# A minibinder for the Head Tail Connector Protein

Target, Head Tail Connector Protein: MKLEYTDQASRQDVLSVDDVKAYLRIEGDEENAVLASLIAAAQRYCEDYQHRTYGLLTLRLTVPTADAQTDIELPRSKNLNEVTNLTVRWPSGKEQVIDNYTLRYGEINTRLRVEEILPADADLVIDYRVKGECDESTLLAMRLLVASWYENRLAADDRNRKEAPFAVTALLNPGRVLL

Starting binder: SDNKKVKMTVEPDGNGVKFRFEIEDEDDKDDDKEYVFLVFPSDKGMKIRRLNDDDDLDDEEAWEELMKALHLAENQ

Co-folded model of the target and the binder:
Amino acid sequence: MKLEYTDQASRQDVLSVDDVKAYLRIEGDEENAVLASLIAAAQRYCEDYQHRTYGLLTLRLTVPTADAQTDIELPRSKNLNEVTNLTVRWPSGKEQVIDNYTLRYGEINTRLRVEEILPADADLVIDYRVKGECDESTLLAMRLLVASWYENRLAADDRNRKEAPFAVTALLNPGRVLL
Amino acid sequence: SDNKKVKMTVEPDGNGVKFRFEIEDEDDKDDDKEYVFLVFPSDKGMKIRRLNDDDDLDDEEAWEELMKALHLAENQ
Repeated sequence: MKLEYTDQASRQDVLSVDDVKAYLRIEGDEENAVLASLIAAAQRYCEDYQHRTYGLLTLRLTVPTADAQTDIELPRSKNLNEVTNLTVRWPSGKEQVIDNYTLRYGEINTRLRVEEILPADADLVIDYRVKGECDESTLLAMRLLVASWYENRLAADDRNRKEAPFAVTALLNPGRVLL
Repeated sequence: SDNKKVKMTVEPDGNGVKFRFEIEDEDDKDDDKEYVFLVFPSDKGMKIRRLNDDDDLDDEEAWEELMKALHLAENQ
């Protein structure tokens, strides 16, 4: 079983510079680029901590057909948008599109079941799109991270670094995927 | 080990932000390490570069290293 991310360009910021400026009471546009840089880092931090990807993402799961005899759990698929490709791929390079499948939506992940007989010595290739959730508590965690790093930036002093607020971890933990 | 001290600073650098990490091993003070990352906007989106090394990391590798350093700094 192998999971790949096939469209990294779909990764988008979910927290705006204007949102952060309002939160920090920053006026003017002089620091917009600095704030955008901090937001990008904070989003990746939260995504890495929660094992989630926010916004629209395209994934490819490759499963040996020997392991595809029952329901297949699609990683990161709570908010499955669509299945864009389902094929059997032989070692020879031959491919066959599979049209007969069902989806069973669950609380954590969607499961896919192929409703056809699969060959014995091939791979099942599944391309799917997900829309990753970013709830309000995660957005607040991002704002707190940006605020903490922004204040560190202003201090410029070697001893005025602030720890991540305890609230950041508390806000992120409920949404954390345990794999 | 748990005896390492991580110091992080955040500095503006042009239109971007520089994350600097100083990792001090309190048991071996000759083994201090420094990592510097520049995160900056470009016409192709948000970019990252590791500054204090001759290694040619691609963007995703540099992001992964920044995340490792941030997790160390924020969870000590």

All structures and outcomes here were computed, not measured, with changes in binding reflecting how a structure prediction model rated each variant's interface.

## K33R, K44N and A73L

The first candidate was a far poorer predicted binder than the starting design, the initial reference. Neither binder lysine had made steady target contact, and helix residue A73 had only grazed target R161. The candidate could not be placed reliably on the target, which these sparse contacts did not explain.

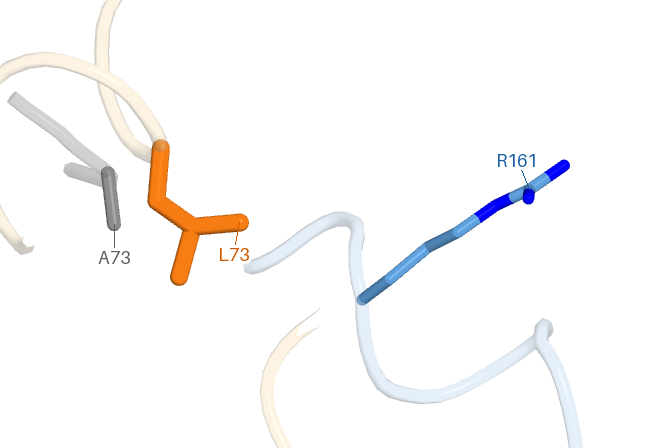
A73L beside target R161, with the old side chain gray, the new one orange and the target blue. The close-ups each come from a single predicted structure, whose polar contacts are dashed; the text goes by what most predictions agree on, which may be fewer bonds.

## V10R and L70A

This pair was predicted to be strongly deleterious. Binder V10, on the first strand, had packed against target W149 and N152, and helix residue L70 against Y45 and W149. No reliable complex emerged. Adding a charge and shortening a leucine may both have weakened the nonpolar cover over W149.

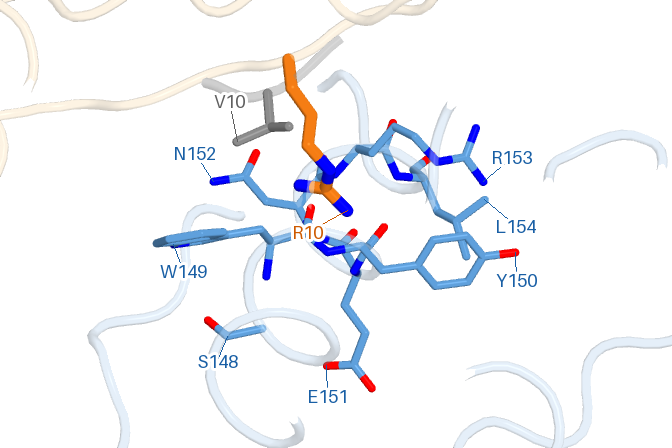
V10R overlaid on the earlier pose, near target W149, N152 and R153.

## K5R and F40W

These swaps were computed to be favorable, and the candidate became the reference. Binder position 5 made no steady target contact with either side chain, while position 40, on the third strand, only brushed target S37 before and after. The contacts offered no explanation for the gain.

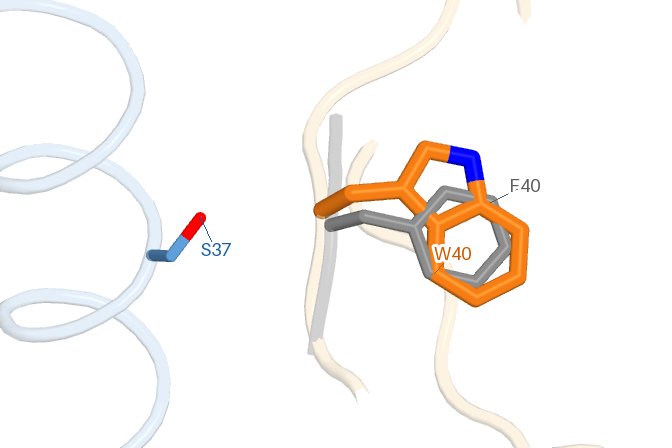
F40W beside target S37.

## V39I and M46S

The prediction for this candidate was highly unfavorable. Binder I39 still packed against target S37 but lacked the backbone hydrogen bond that V39 had made. On the fourth strand, M46 had covered target A36, S37 and A40, whereas the short serine hardly reached the helix. Binder V17 and P41 also lost their packing on target V34 and A33, suggesting that the sheet had shifted.

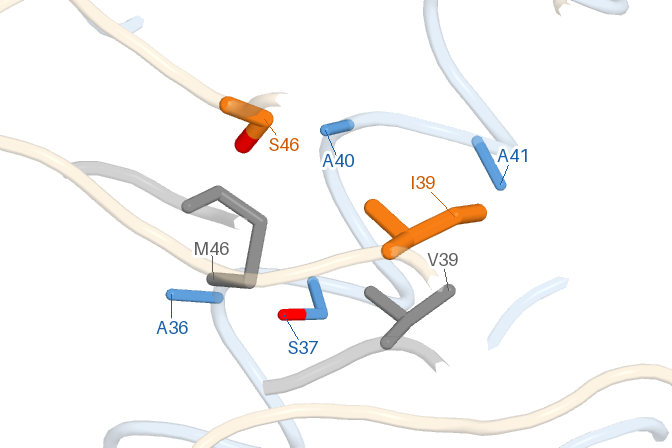
M46S and V39I against target A36, S37, A40 and A41.

## N15D, M46L and H71F

Together, these were predicted to be severely damaging, and the binding mode became uncertain. Binder loop residue N15 had been peripheral, and leucine kept position 46 nonpolar. Helix residue H71 had packed on target Y45 and Y49 and hydrogen-bonded to D48. Phenylalanine has no polar group for that bond, but its share of the damage was not isolated.

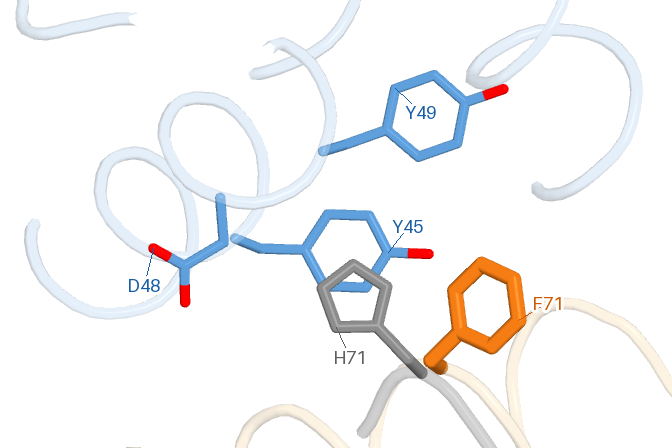
H71F near target Y45, D48 and Y49.

## E65M, H71Y and E74D

A much poorer predicted binder resulted from these helix swaps. Binder position 65 stayed out of contact, while Y71 met target Y45 and Y49 only lightly and lost the bond to D48. Binder E74 had packed on Y45, hydrogen-bonded to W149 and formed a salt bridge with R161. Aspartate engaged only Y45, suggesting that the right charge could not make up for a shorter reach.

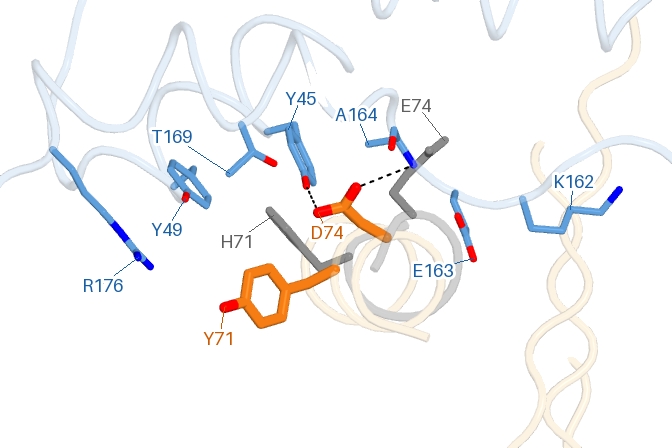
E74D and H71Y near target Y45, Y49 and R176.

## G16S and E74K

This combination was computed to be strongly unfavorable, with no dependable docking arrangement. Binder G16, on the second strand, had lain at the fringe of target V34 and S37. Lysine at binder position 74 cannot accept a hydrogen bond from the indole of target W149, and it would bring positive charge near R161.

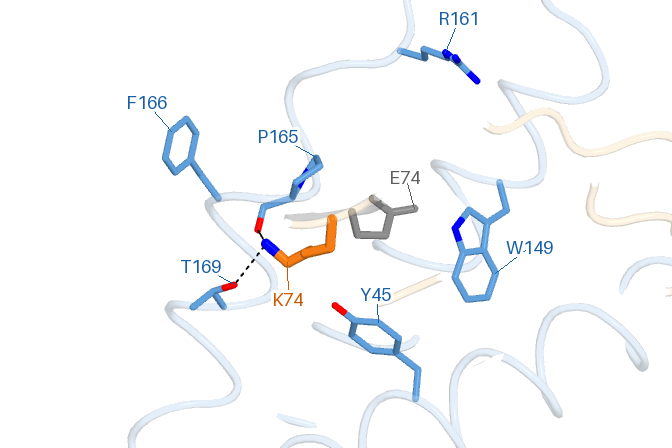
E74K near target Y45, W149 and R161.

## V39A and E74T

These swaps were predicted to be highly deleterious, leaving the complex unresolved. Alanine offered less surface than binder V39 for packing on target S37. Threonine at position 74 was uncharged and probably too short to reach target W149.

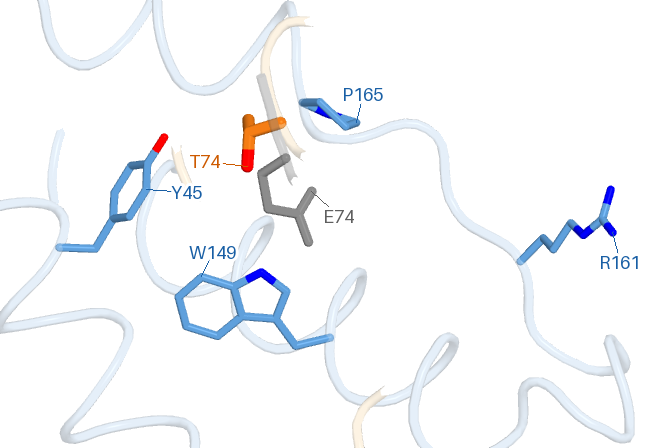
E74T near target Y45, W149 and R161.

## V17A and R49K

The candidate was a poorer predicted binder. Binder V17, on the second strand, had nestled against target V34, S37 and L38, which alanine only skimmed. Binder F19 picked up contact with L38, but E74 lost its salt bridge to R161. Since binder position 49 made no steady contact in either form, the smaller side chain at 17 was the likelier cause.

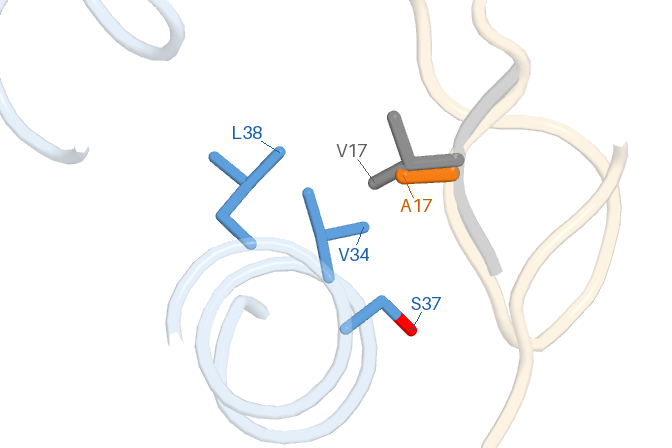
V17A facing target V34, S37 and L38.

## V10I, F19Y and L70P

This set was computed to be very unfavorable, and no trustworthy pose was found. All three binder positions had packed on target W149, with F19, on the second strand, also meeting A41. Isoleucine added bulk, tyrosine brought a hydroxyl into a nonpolar patch, and proline could have disrupted the helix.

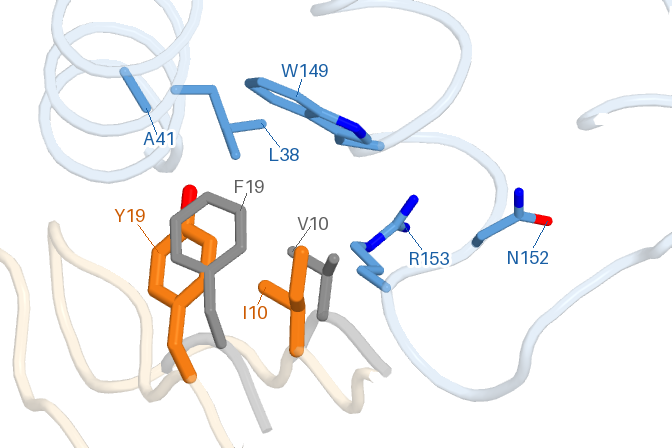
V10I and F19Y overlaid on the earlier pose, near target L38, A41 and W149.

## V17I, V39L and L70D

The swaps were predicted to be severely damaging. The two binder valines had flanked target S37, and larger side chains may have crowded it. Aspartate put a charge where binder L70 had covered the rings of target Y45 and W149. With the binder's position uncertain, these effects could not be separated.

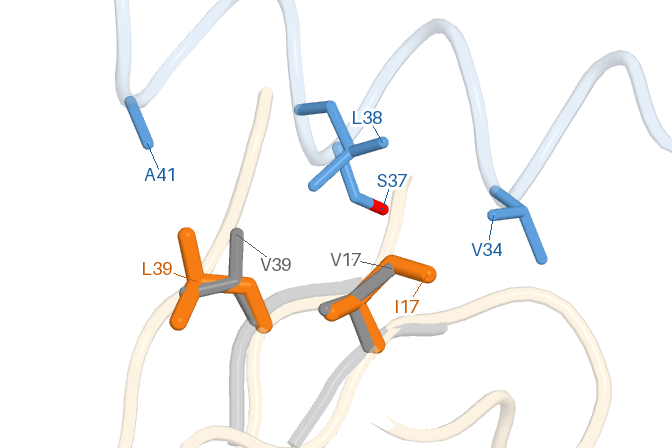
V17I and V39L overlaid on the earlier pose, beside target V34, S37 and L38.

## P12E and P41A

Replacing these prolines gave a far poorer predicted binder with no well-defined pose. Binder P12, on the first strand, had rested on target R153, and P41, on the third, on A33. Proline restrains the backbone as well as packing, so the swaps may have loosened the sheet.

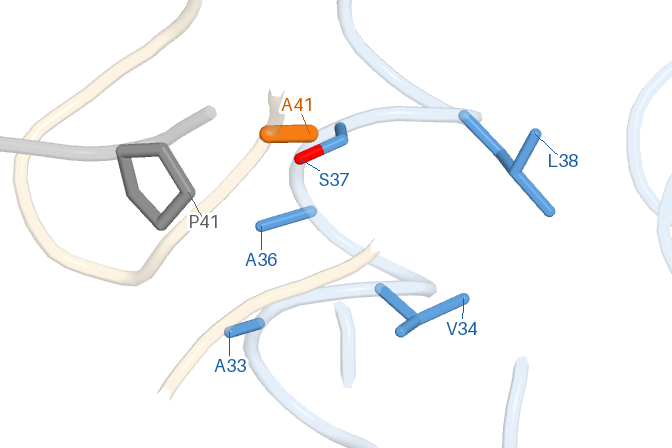
P41A overlaid on the earlier pose, near target A33 and S37.

## V17M and M67K

This pair was computed to be strongly unfavorable and could not be docked with confidence. Methionine may have been too long for binder V17's niche at target V34, S37 and L38. Helix residue M67 had packed on target R44 and Y45, where lysine would set one positive charge beside another.

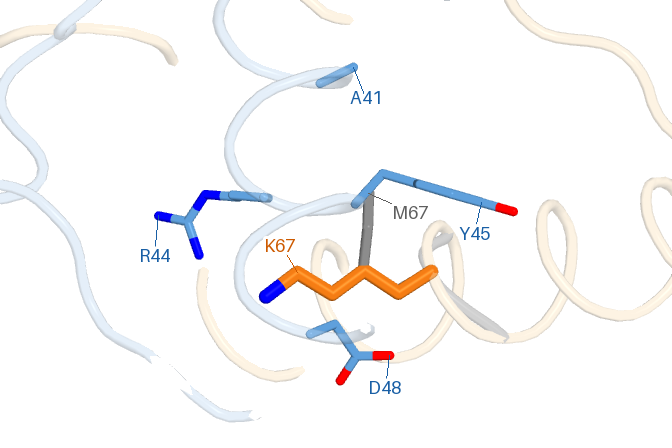
M67K overlaid on the earlier pose, near target R44, Y45 and D48.

## K44N, M46S and H71Y

This combination was predicted to be beneficial and became the reference, retaining K5R and F40W. Binder loop position 44, previously without steady contact, now hydrogen-bonded to the backbone of target T6 and, through its own backbone, to that of Q8. Binder S46 made only light contact, and Y71 kept packing on target Y45 but gave up Y49 and D48. Elsewhere, binder E60 gained contact with target Y5, E74 with L145, and N75 with Y45.

Each swap had appeared earlier in a much poorer candidate, so context mattered. Perhaps the small serine let the loop approach the target's N-terminal strand.

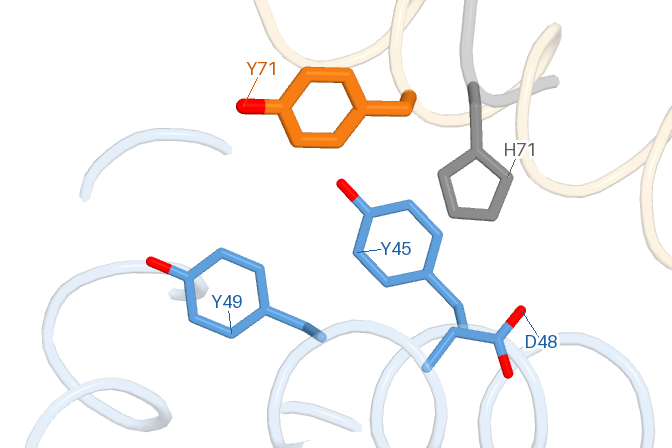
H71Y near target Y45, D48 and Y49.

## R5D, E11L and E60I

These changes were predicted to be highly deleterious. Binder position 5 remained out of contact, and position 11 still only grazed target R153. Helix residue E60 had packed on target E4 and Y5, hydrogen-bonded to the Y5 backbone and formed a salt bridge with R44. Isoleucine kept none of this, and binder N44 lost its bond to target Q8. Removing the carboxylate probably loosened this end of the interface.

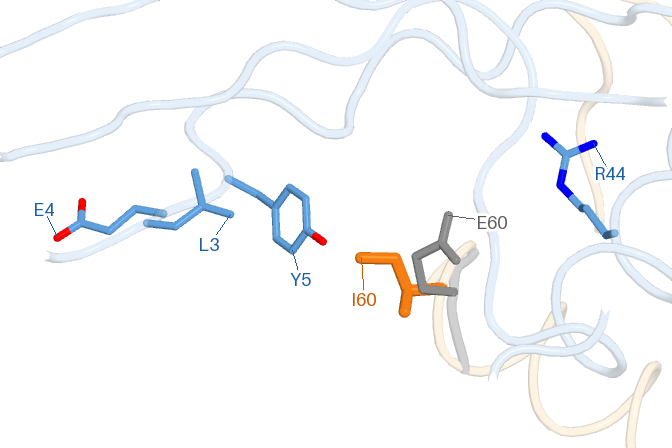
E60I near target E4, Y5 and R44.

## V17L and E74K

The candidate was a much poorer predicted binder, with no reliable placement. Leucine changed the size and branching at binder V17's niche. In this reference, binder E74 packed on target Y45 and L145 and hydrogen-bonded to W149, without the R161 salt bridge. The W149 bond may therefore have been the more important role that lysine could not fill.

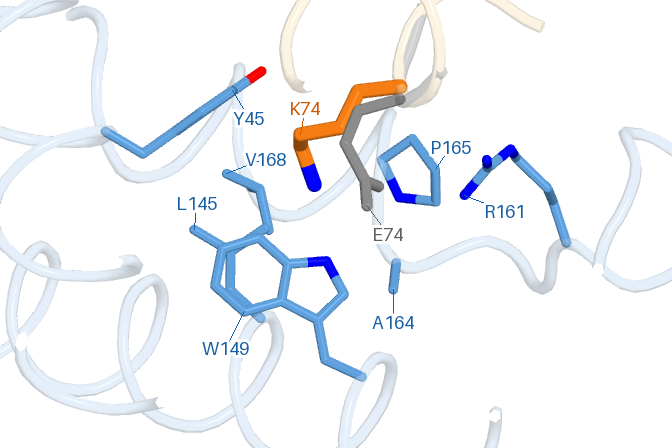
E74K overlaid on the earlier pose, near target Y45, L145 and W149.

## R5E, F19V and N44Y

This set was computed to be very unfavorable, and the binder adopted a different pose. Binder F19 had spanned target L38, A41 and W149, whereas valine only brushed L140. Binder Y44 lost the bonds to target T6 and Q8, and position 5 still made no steady contact. Losing both an aromatic anchor and the loop's bonds plausibly allowed the move.

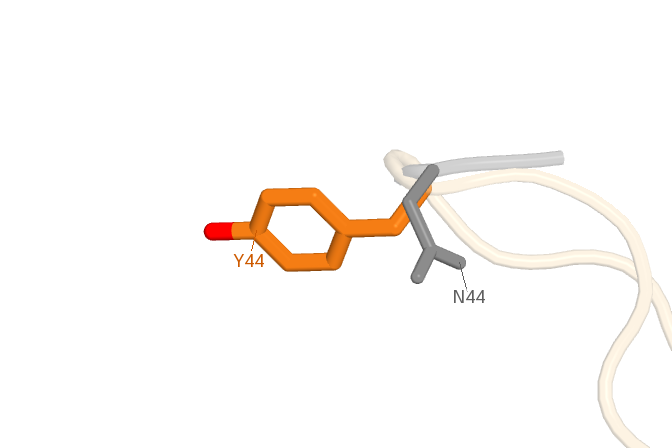
N44Y, with the old binder overlaid on the new pose and no target residue close enough to draw.

## V10I, V17A and L70K

These swaps were predicted to be severely damaging, and no credible complex emerged. Binder V10 and L70 had shared target W149, and the swaps added bulk on one side and charge on the other. Alanine at binder position 17 probably underfilled its niche again.

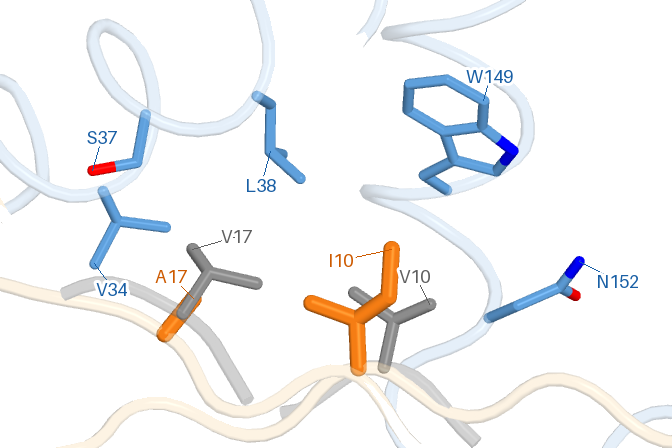
V10I and V17A overlaid on the earlier pose, near target V34, S37, L38 and W149.

## What the predictions favor

The best design carried K5R, F40W, K44N, M46S and H71Y. It was a far better predicted binder than the start, with a confidently modelled interface.

Final binder: SDNKRVKMTVEPDGNGVKFRFEIEDEDDKDDDKEYVFLVWPSDNGSKIRRLNDDDDLDDEEAWEELMKALYLAENQ

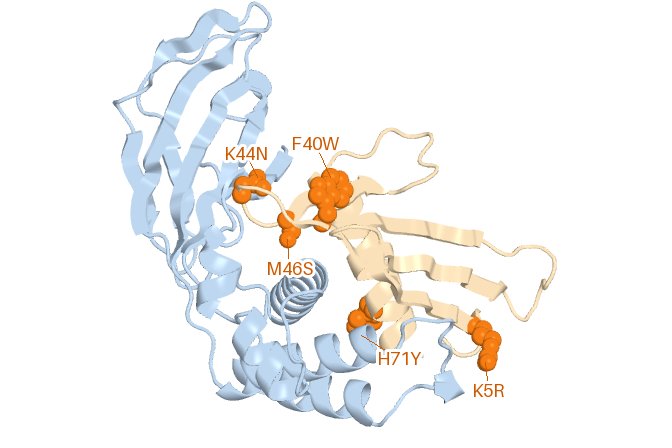
The final complex, with the target pale blue, the binder pale orange and changed side chains as orange spheres.

The predictions favored a closely fitted nonpolar core. Binder V10, F19 and L70 surrounded target W149, while V17, V39 and P41 followed the target helix from A33 to L38. Binder W63, M67 and Y71 continued along it from A40 to D48.

Around that core, the favored design used polar side chains of suitable reach: binder E74 for target W149, N75 for Y45, E60 for R44 and the Y5 backbone, D58 for K2, and N44 for the backbone of T6 and Q8.

The predictions argued against resizing the binder valines at 10, 17 and 39, replacing F19 or the prolines at 12 and 41, putting charge at 67 or 70, and giving up the glutamates at 60 and 74. Because every candidate combined swaps, these preferences remain inferences.